How does a small helical protein hold on to a surface where oily and charged groups lie side by side? That is the problem posed by our target, a DUF1993 domain-containing protein from Pseudomonadota. Its site combines leucines and phenylalanines with arginines, lysines and aspartates, spread over strands, helices and loops.

Here is the target: MSLTLSQLAVPTLLNGLRRLSHVLEVGARHASEHGIDPATLIQARLAPDMLPLSAQIQRVSDTAKGTGERLSGVPSPKLADTETTFDELQARLAATIAYLESLTPEQVDSGAEREITLKFGKLGTRFNGVDYLLQFGLPNFHFHVVTAYDILRNQGVPVGKLDYLGPIGTPITE

And here is the starting binder: LLKFDSKLLVEIANVFAEFEESTSEKEKAALYAKAKEMGKGDKNLREFFDGFDELKNFEERLDQFRILYEVYG

Backbone model:
Amino acid sequence: MSLTLSQLAVPTLLNGLRRLSHVLEVGARHASEHGIDPATLIQARLAPDMLPLSAQIQRVSDTAKGTGERLSGVPSPKLADTETTFDELQARLAATIAYLESLTPEQVDSGAEREITLKFGKLGTRFNGVDYLLQFGLPNFHFHVVTAYDILRNQGVPVGKLDYLGPIGTPITE
Amino acid sequence: LLKFDSKLLVEIANVFAEFEESTSEKEKAALYAKAKEMGKGDKNLREFFDGFDELKNFEERLDQFRILYEVYG
């Protein structure tokens, strides 16, 4: 009755990616219905030194596929940071989802004892797969998902908490 | 982990996006030099680029920059 990395990591990442795709769909529809140039939303940011919506989505995708790759050892798709439209951002999310869905439980669970190194120049950090997931992978993923949600909400897109969370548990009245 | 100018990091990331799309080694070298020059005034970015210069090819340098950006971006 133990929780495995494959049971924790992949379903959590897939849910967040799908909720973000939903939130983006609401944003695109809002822009269309109100005659808003989509670039206004895609380039919006909460502060001058924070990433715009497009880059938030790109960081969500990179964190998700990077987590899958580091835990499983299966190469993730290379995705250039070139998206300028809602359709291009949705395609990026779809490619990330497809990659994560291709991973087997055995591949992901192999990462639990693997030393994972994030190296950048002369610096870096290392952790095992569990610590990687709990200290970096999930926190960073959700940071960018929530920031993307908040950018859209701040721009007037009609998203609320349930758009972010999605269905939770099993409805009792069913 | 070190703190540095996140706005500058985003601008450098845009240069690396052009780098990633390039098929010319000459253009890749020019874009890398541009990114390095942009980071010259930031101590932490200088140290990162000094480490990147030790790598054999631009693909490895791009890979490490993307890890930096993943953490700090």
């Amino acid at each position: 009755m133990s929780l495995t990395l494959s049971q924790l990591a992949v379903p959590t990442l897939l849910n967040g990616l799908r909720r973000l795709s939903h939130v983006l769909e609401v944003g695109a529809r809002h822009a269309s219905e109100h005659g808003i140039d989509p670039a206004t939303l895609i380039q919006a940011r909460l502060a001058p030194d924070m990433l715009p919506l497009s880059a938030q989505i790109q960081r969500v995708s990179d964190t998700a596929k990077g987590t899958g790759e580091r835990l499983s050892g299966v190469p993730s798709p290379k995705l250039a940071d070139t998206e300028t439209t809602f359709d291009e951002l949705q395609a990026r999310l779809a490619a990330t989802i497809a990659y994560l869905e291709s991973l087997t439980p055995e591949q992901v669970d192999s990462g639990a004892e693997r030393e994972i190194t994030l190296k950048f120049g002369k610096l870096g950090t290392r952790f095992n797969g569990v610590d990687y997931l709990l200290q970096f992978g999930l926190p960073n993923f959700h940071f960018h998902v929530v920031t993307a949600y908040d950018i859209l909400r701040n721009q007037g897109v009609p998203v609320g908490k349930l758009d972010y969370l999605g269905p939770i548990g099993t409805p009792i009245t069913e | 982990l070190l703190k540095f100018d996140s706005k500058l990091l985003v601008e450098i990331a845009n240069v690396f996006a052009e780098f990633e799309e390039s098929t010319s080694e000459k253009e890749k070298a020019a874009l890398y030099a541009k990114a390095k020059e942009m980071g010259k005034g930031d101590k932490n970015l200088r140290e990162f680029f000094d480490g990147f210069d030790e790598l054999k090819n631009f693909e490895e340098r791009l890979d490490q920059f993307r890890i930096l950006y993943e953490v700090y971006g």

The structures are computed, as is every verdict on whether a change strengthens, weakens or maintains binding; nothing is measured. Each step modifies the best design so far, which I call the template.

We begin with L2Y, in the binder's opening loop, and it comes out ahead in the prediction. Leucine and tyrosine both rest against the target's Leu123. The ring may offer a broader surface, but the unchanged partner leaves the gain largely unexplained. Tyr2 enters the template.

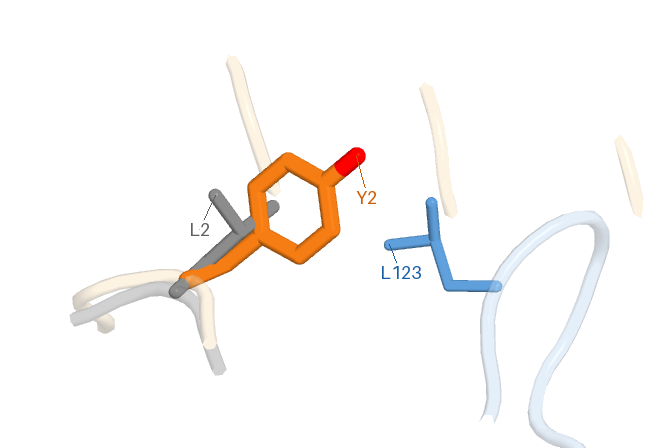
L2Y beside the target's Leu123, with the old side chain in gray, the new one in orange and the target in blue. In every panel, a dashed line is a polar contact in that particular model; the text follows the consensus of the predictions, so the two can differ.

Next is F52W, in the binder's third helix, and predicted affinity decreases. Phe52 lies against the target's Gly121, whereas tryptophan finds no lasting partner, perhaps because its larger ring does not fit there. The binder's Phe4 picks up the target's Leu123, but we keep Phe52.

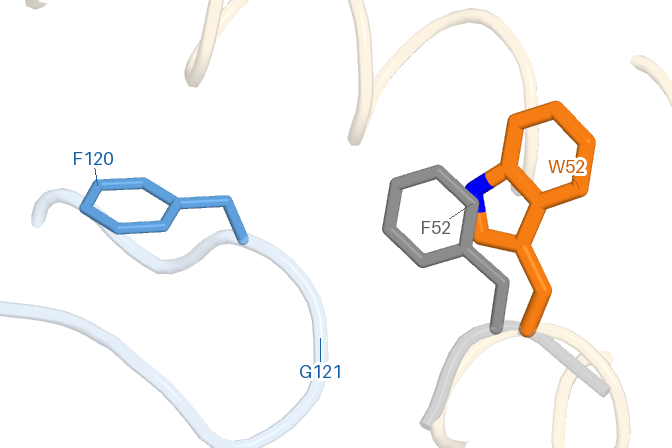
F52W with the target's Phe120 and Gly121.

Back in the opening loop, Y2I is predicted to be tolerated, with no real change. Isoleucine meets the target's Leu123 as tyrosine does, which suggests that this contact needs no aromatic ring. The template retains tyrosine.

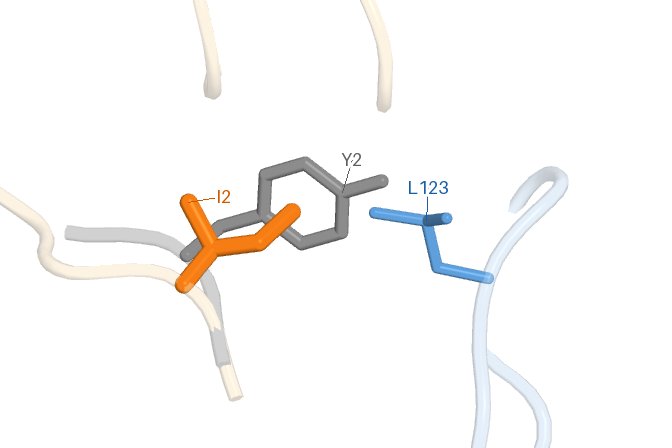
Y2I next to the target's Leu123.

Now we pair G51A in the third helix with E70R in the fourth, and the modelled interface deteriorates sharply. In the template, Gly51 grazes the target's Gly121 and Lys122. The binder's Glu70 forms a salt bridge with the target's Arg70, leans on its Phe136 and makes a backbone hydrogen bond to its Asn140. The variant cannot be placed reliably. Crowding and charge repulsion are both plausible, but this step cannot separate them, and we keep neither substitution.

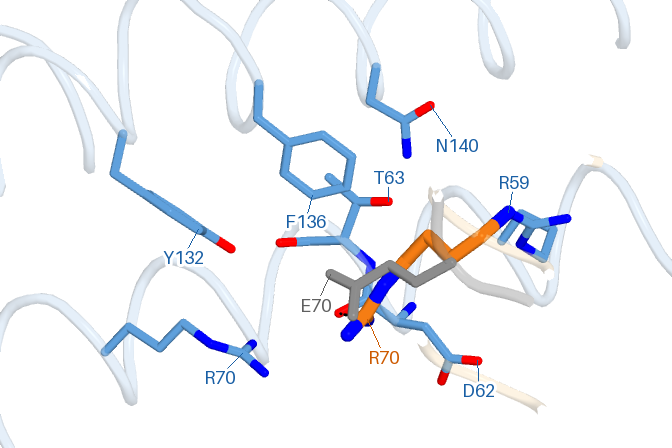
E70R among the target's Asp62, Arg70, Phe136 and Asn140.

With L68H, in the fourth helix, the binder is predicted to bind more weakly. Leu68 sits against the target's Phe120, while the histidine variant has no dependable binding geometry. A polar ring is probably a poor replacement in this oily contact, so leucine stays.

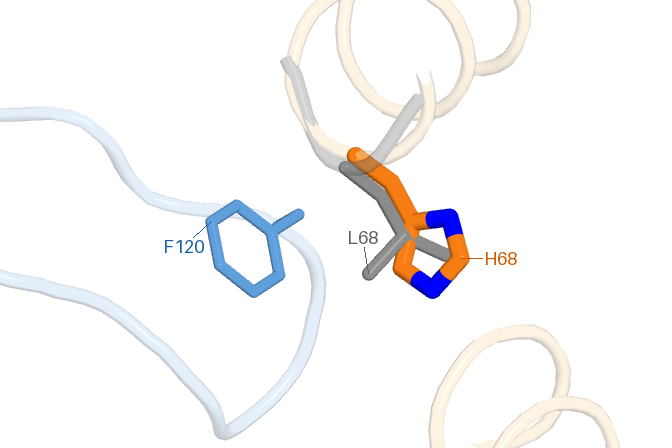
L68H beside the target's Phe120.

On the same helix, I67H with Y72T comes out far behind in the prediction. Ile67 normally touches the target's Leu118, Lys119 and Phe120, and Tyr72 also meets that phenylalanine. The variant's placement is uncertain. I suspect a loss of hydrophobic cover over the target's strand, though neither substitution can be blamed alone. Both are dropped.

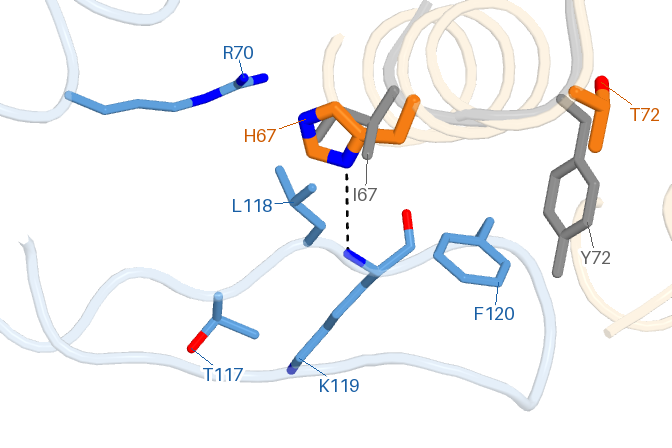
I67H and Y72T with the target's Leu118, Lys119 and Phe120.

G51I, in the third helix, is predicted to be severely damaging. Glycine only skims the target's Gly121 and Lys122, and with isoleucine no trustworthy arrangement emerges. Together with the earlier alanine variant, this suggests that there is little room for a side chain here. Gly51 remains.

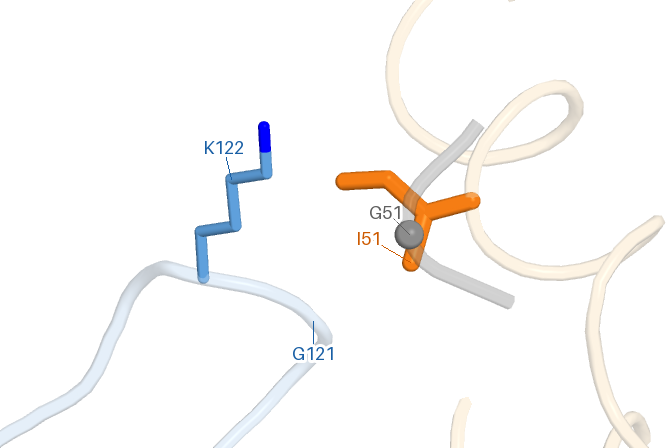
G51I near the target's Gly121 and Lys122.

The next step combines R66K and Y69L in the fourth helix, and the modelled interface improves. Arg66 only brushes the target's Leu79 in the template, whereas Lys66 makes a salt bridge with the target's Asp81. Leu69 keeps tyrosine's contact with the target's Arg59 but gives up the one with Leu51. In the binder's first helix, Ser6 gains a hydrogen bond to the target's Asp49, and Val10 settles against that aspartate and the adjoining Met50. The charge pair may contribute, but the substitutions arrive together, and both join the template.

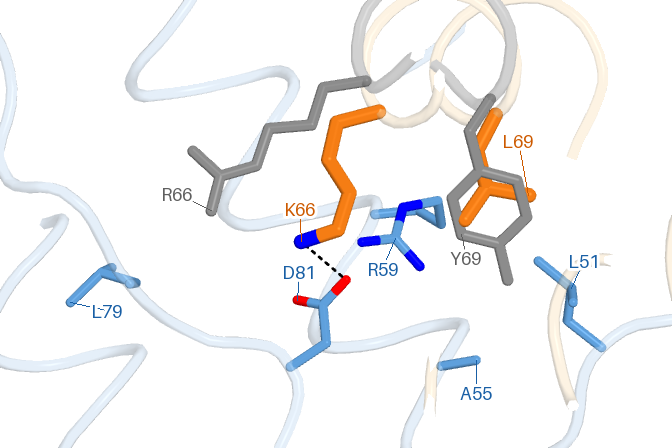
R66K and Y69L with the target's Leu51, Arg59, Leu79 and Asp81.

With I67R and L69F, predicted affinity decreases steeply. Ile67 nestles against the target's Leu118 and Phe120, while arginine makes only glancing contact with its Arg70, Lys119 and Phe120. Phe69 keeps the target's Arg59 and adds Leu51, but the binder's Val10 and Glu47 lose the target's Met50 and Leu123, respectively. A positive charge in a greasy spot with basic neighbours looks unfavorable, although it is not tested alone. The template stands.

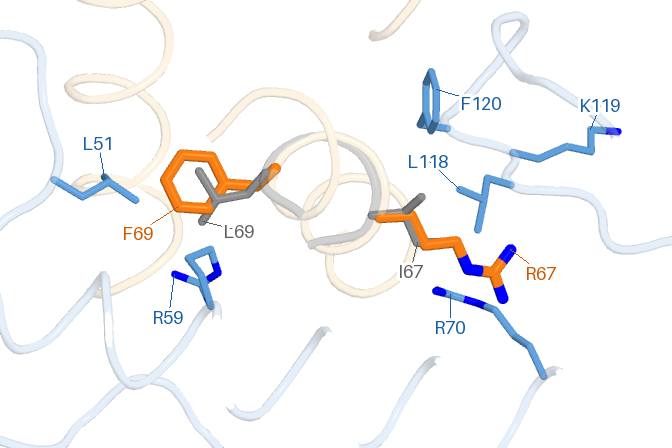
I67R and L69F with the target's Arg59, Arg70, Leu118 and Phe120.

K66H together with L69V comes out behind in the prediction. Lysine's salt bridge to the target's Asp81 dwindles to a faint touch, as one might expect from the shorter, mostly neutral histidine. Valine, like leucine, still reaches the target's Arg59. The lost bridge is a plausible cause, though valine may share the cost, and we carry neither forward.

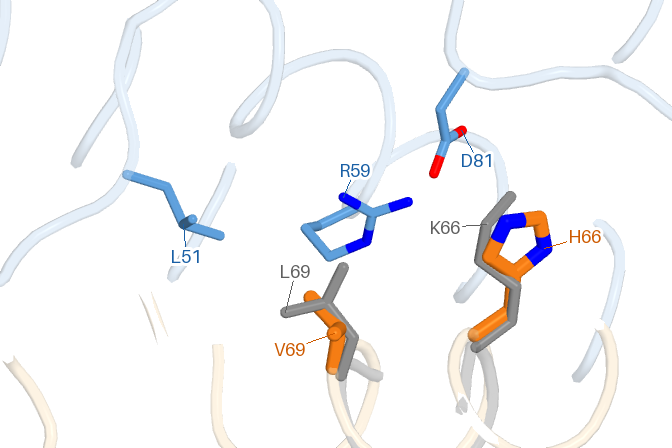
K66H and L69V near the target's Leu51, Arg59 and Asp81.

Now take L69R with E70Q: this variant is predicted to bind much more weakly. Arg69 still lies along the target's Arg59, now bringing like charges together, and it pairs with the target's Asp81 while the binder's Lys66 loses that partner. Gln70 preserves the contacts with the target's Phe136 and Asn140 and touches its Asp62, but cannot form the salt bridge to its Arg70. Disrupting both established charge pairs probably explains the result, and the template is unchanged.

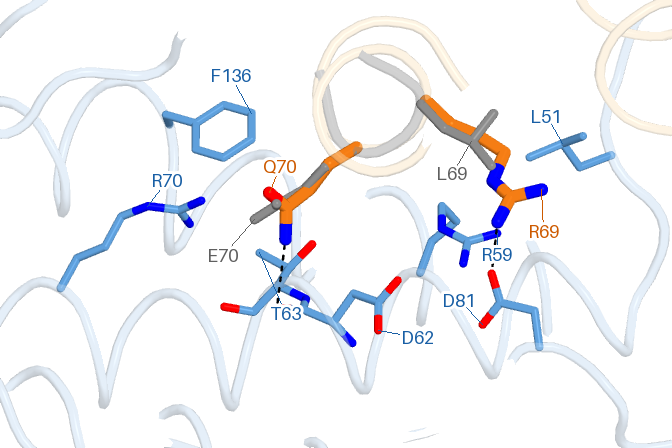
L69R and E70Q among the target's Arg59, Asp62, Arg70 and Asp81.

Y2L restores the starting residue in the opening loop, and predicted affinity holds about level. Either side chain contacts the target's Leu123. Tyrosine's earlier advantage is not apparent in this template, and the contacts do not say why. We continue with Tyr2.

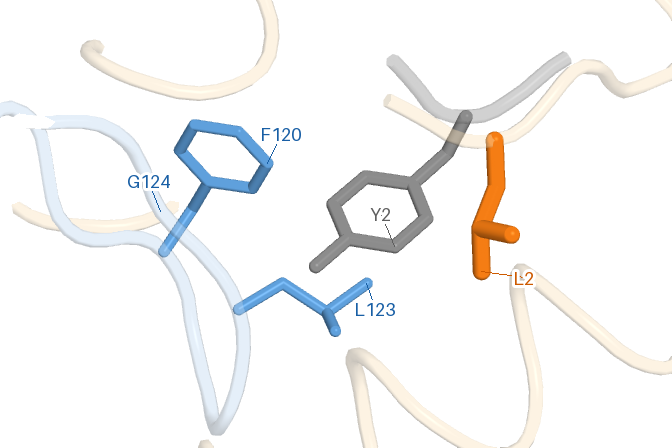
Y2L with the target's Phe120, Leu123 and Gly124.

When Q64W and Y72G enter the fourth helix, the modelled interface deteriorates. Gln64 touches the target's Phe120 and hydrogen bonds to the backbone of its Gly121; tryptophan touches both but lacks that bond. Gly72 gives up tyrosine's contact with Phe120, and glycine also tends to loosen helices. Elsewhere, the binder's Ile67 gains the target's Lys119, while Ser6 loses its hydrogen bond to the target's Asp49. Either substitution could be responsible, and both are set aside.

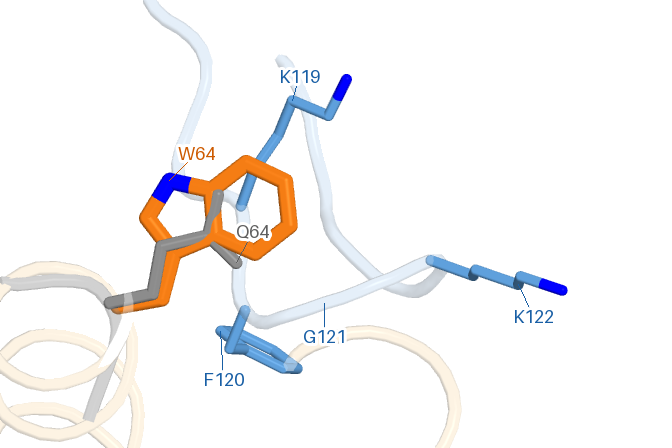
Q64W beside the target's Phe120, Gly121 and Lys122.

E54H, in the third helix, comes out about even in the prediction. Glu54 forms a salt bridge with the target's Lys122, whereas histidine has no consistent partner; meanwhile the binder's Leu69 gains the target's Leu51. Perhaps the bridge is worth little, as is common for charge pairs exposed to water. Glu54 stays.

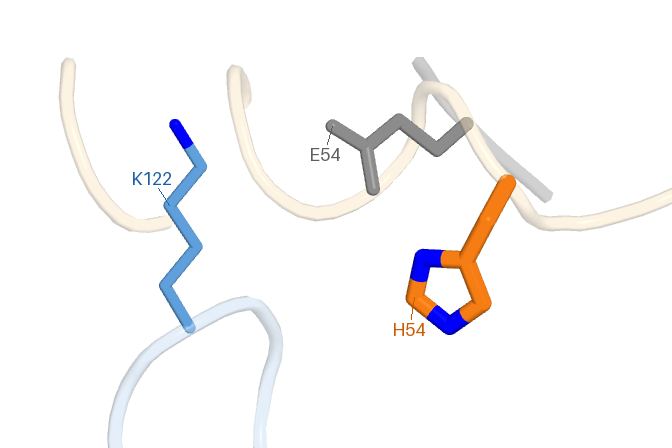
E54H near the target's Lys122.

E70R, this time alone, is predicted to be damaging. The new arginine keeps the contacts with the target's Phe136 and Asn140 and even forms a salt bridge with its Asp62. But attraction to the target's Arg70 becomes repulsion, which apparently outweighs the new pairing, and the binder's Glu47 loses the target's Leu123. We keep glutamate. The steeper fall with G51A included hints that alanine carried its own cost, although the template differed.

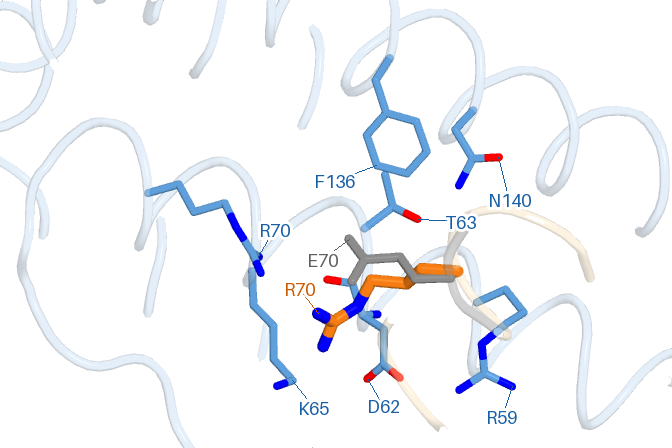
E70R with the target's Asp62, Arg70, Phe136 and Asn140.

Combine F48L in the third helix with G73Y at the binder's tail, and predicted affinity decreases. Leu48 maintains phenylalanine's contact with the target's Phe120. Where glycine hardly reaches the target's Leu51 and His144, Tyr73 rests on the former and makes a backbone hydrogen bond to the latter. The binder's Val71 also gains Phe120, yet its Lys7, Val10 and Glu47 lose the target's Asp49, Met50 and Leu123, respectively. Local gains may come at the expense of the wider fit, and neither substitution is retained.

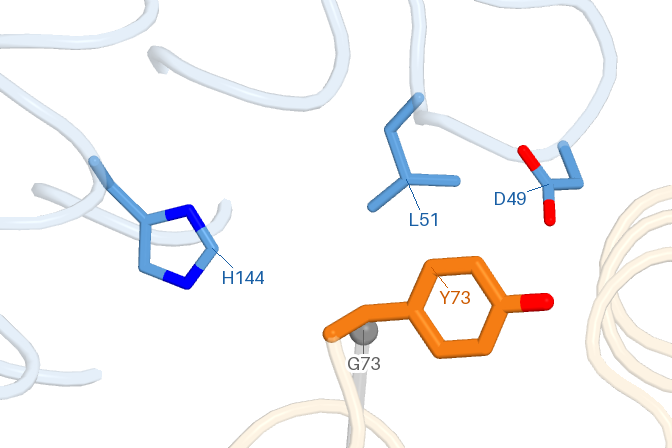
G73Y with the target's Asp49, Leu51 and His144.

With F52L, in the third helix, the binder is predicted to bind much more tightly. Leucine only grazes the target's Gly121, where phenylalanine sat against it, so the benefit probably arises elsewhere. The binder's Glu47 gains a hydrogen bond between its own backbone and that of the target's Lys122. Tyr2 and Leu69 reach the target's Gly124 and Leu51, while Lys7 and Ile67 release its Asp49 and Phe120. A smaller side chain may let the helix settle against the target's loop, which also fits the setback with tryptophan. Leu52 is kept.

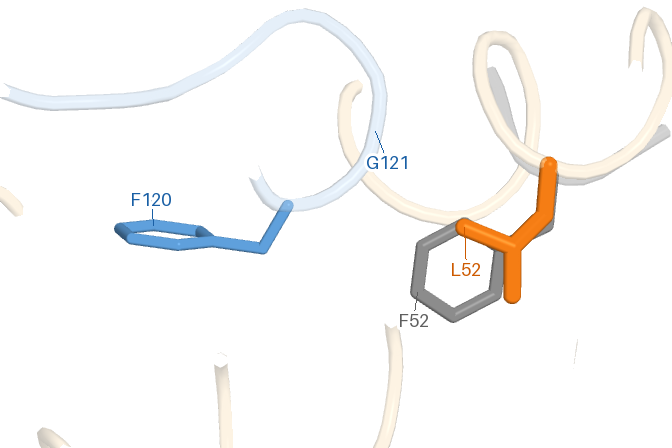
F52L beside the target's Phe120 and Gly121.

That gives us the best design overall, which carries L2Y, F52L, R66K and Y69L and comes out far ahead of the start in the prediction, with a confidently modelled interface.

Its sequence is: LYKFDSKLLVEIANVFAEFEESTSEKEKAALYAKAKEMGKGDKNLREFFDGLDELKNFEERLDQFKILLEVYG

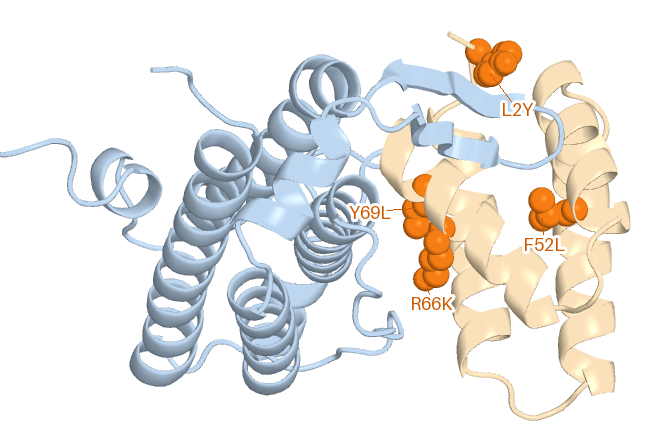
The whole final complex, with the target in pale blue, the binder in pale orange and the side chains that differ from the start as orange spheres.

So what does this target want? The predictions favor a hydrophobic face on the binder: Phe48, Leu68 and Tyr72 around the target's Phe120, Ile67 on its Leu118, and Val71 on its Phe136. Beside that face they favor matched charges, with the binder's Lys66 opposite Asp81, its Glu70 opposite Arg70, and an uncharged leucine at position 69 along the target's Arg59. Hydrogen bonds from the binder's Ser6, Gln64 and Glu47 backbone complete the modelled fit.

Facing the target's Gly121 loop, they favor modest size, with glycine at binder position 51 and leucine at 52. Binder position 2 accepts several hydrophobic side chains, and the salt bridge from position 54 appears dispensable. What they disfavor is added bulk against that loop, polar groups in the hydrophobic face, and positive charge at binder positions 69 and 70, bearing in mind that several of these lessons rest on paired substitutions.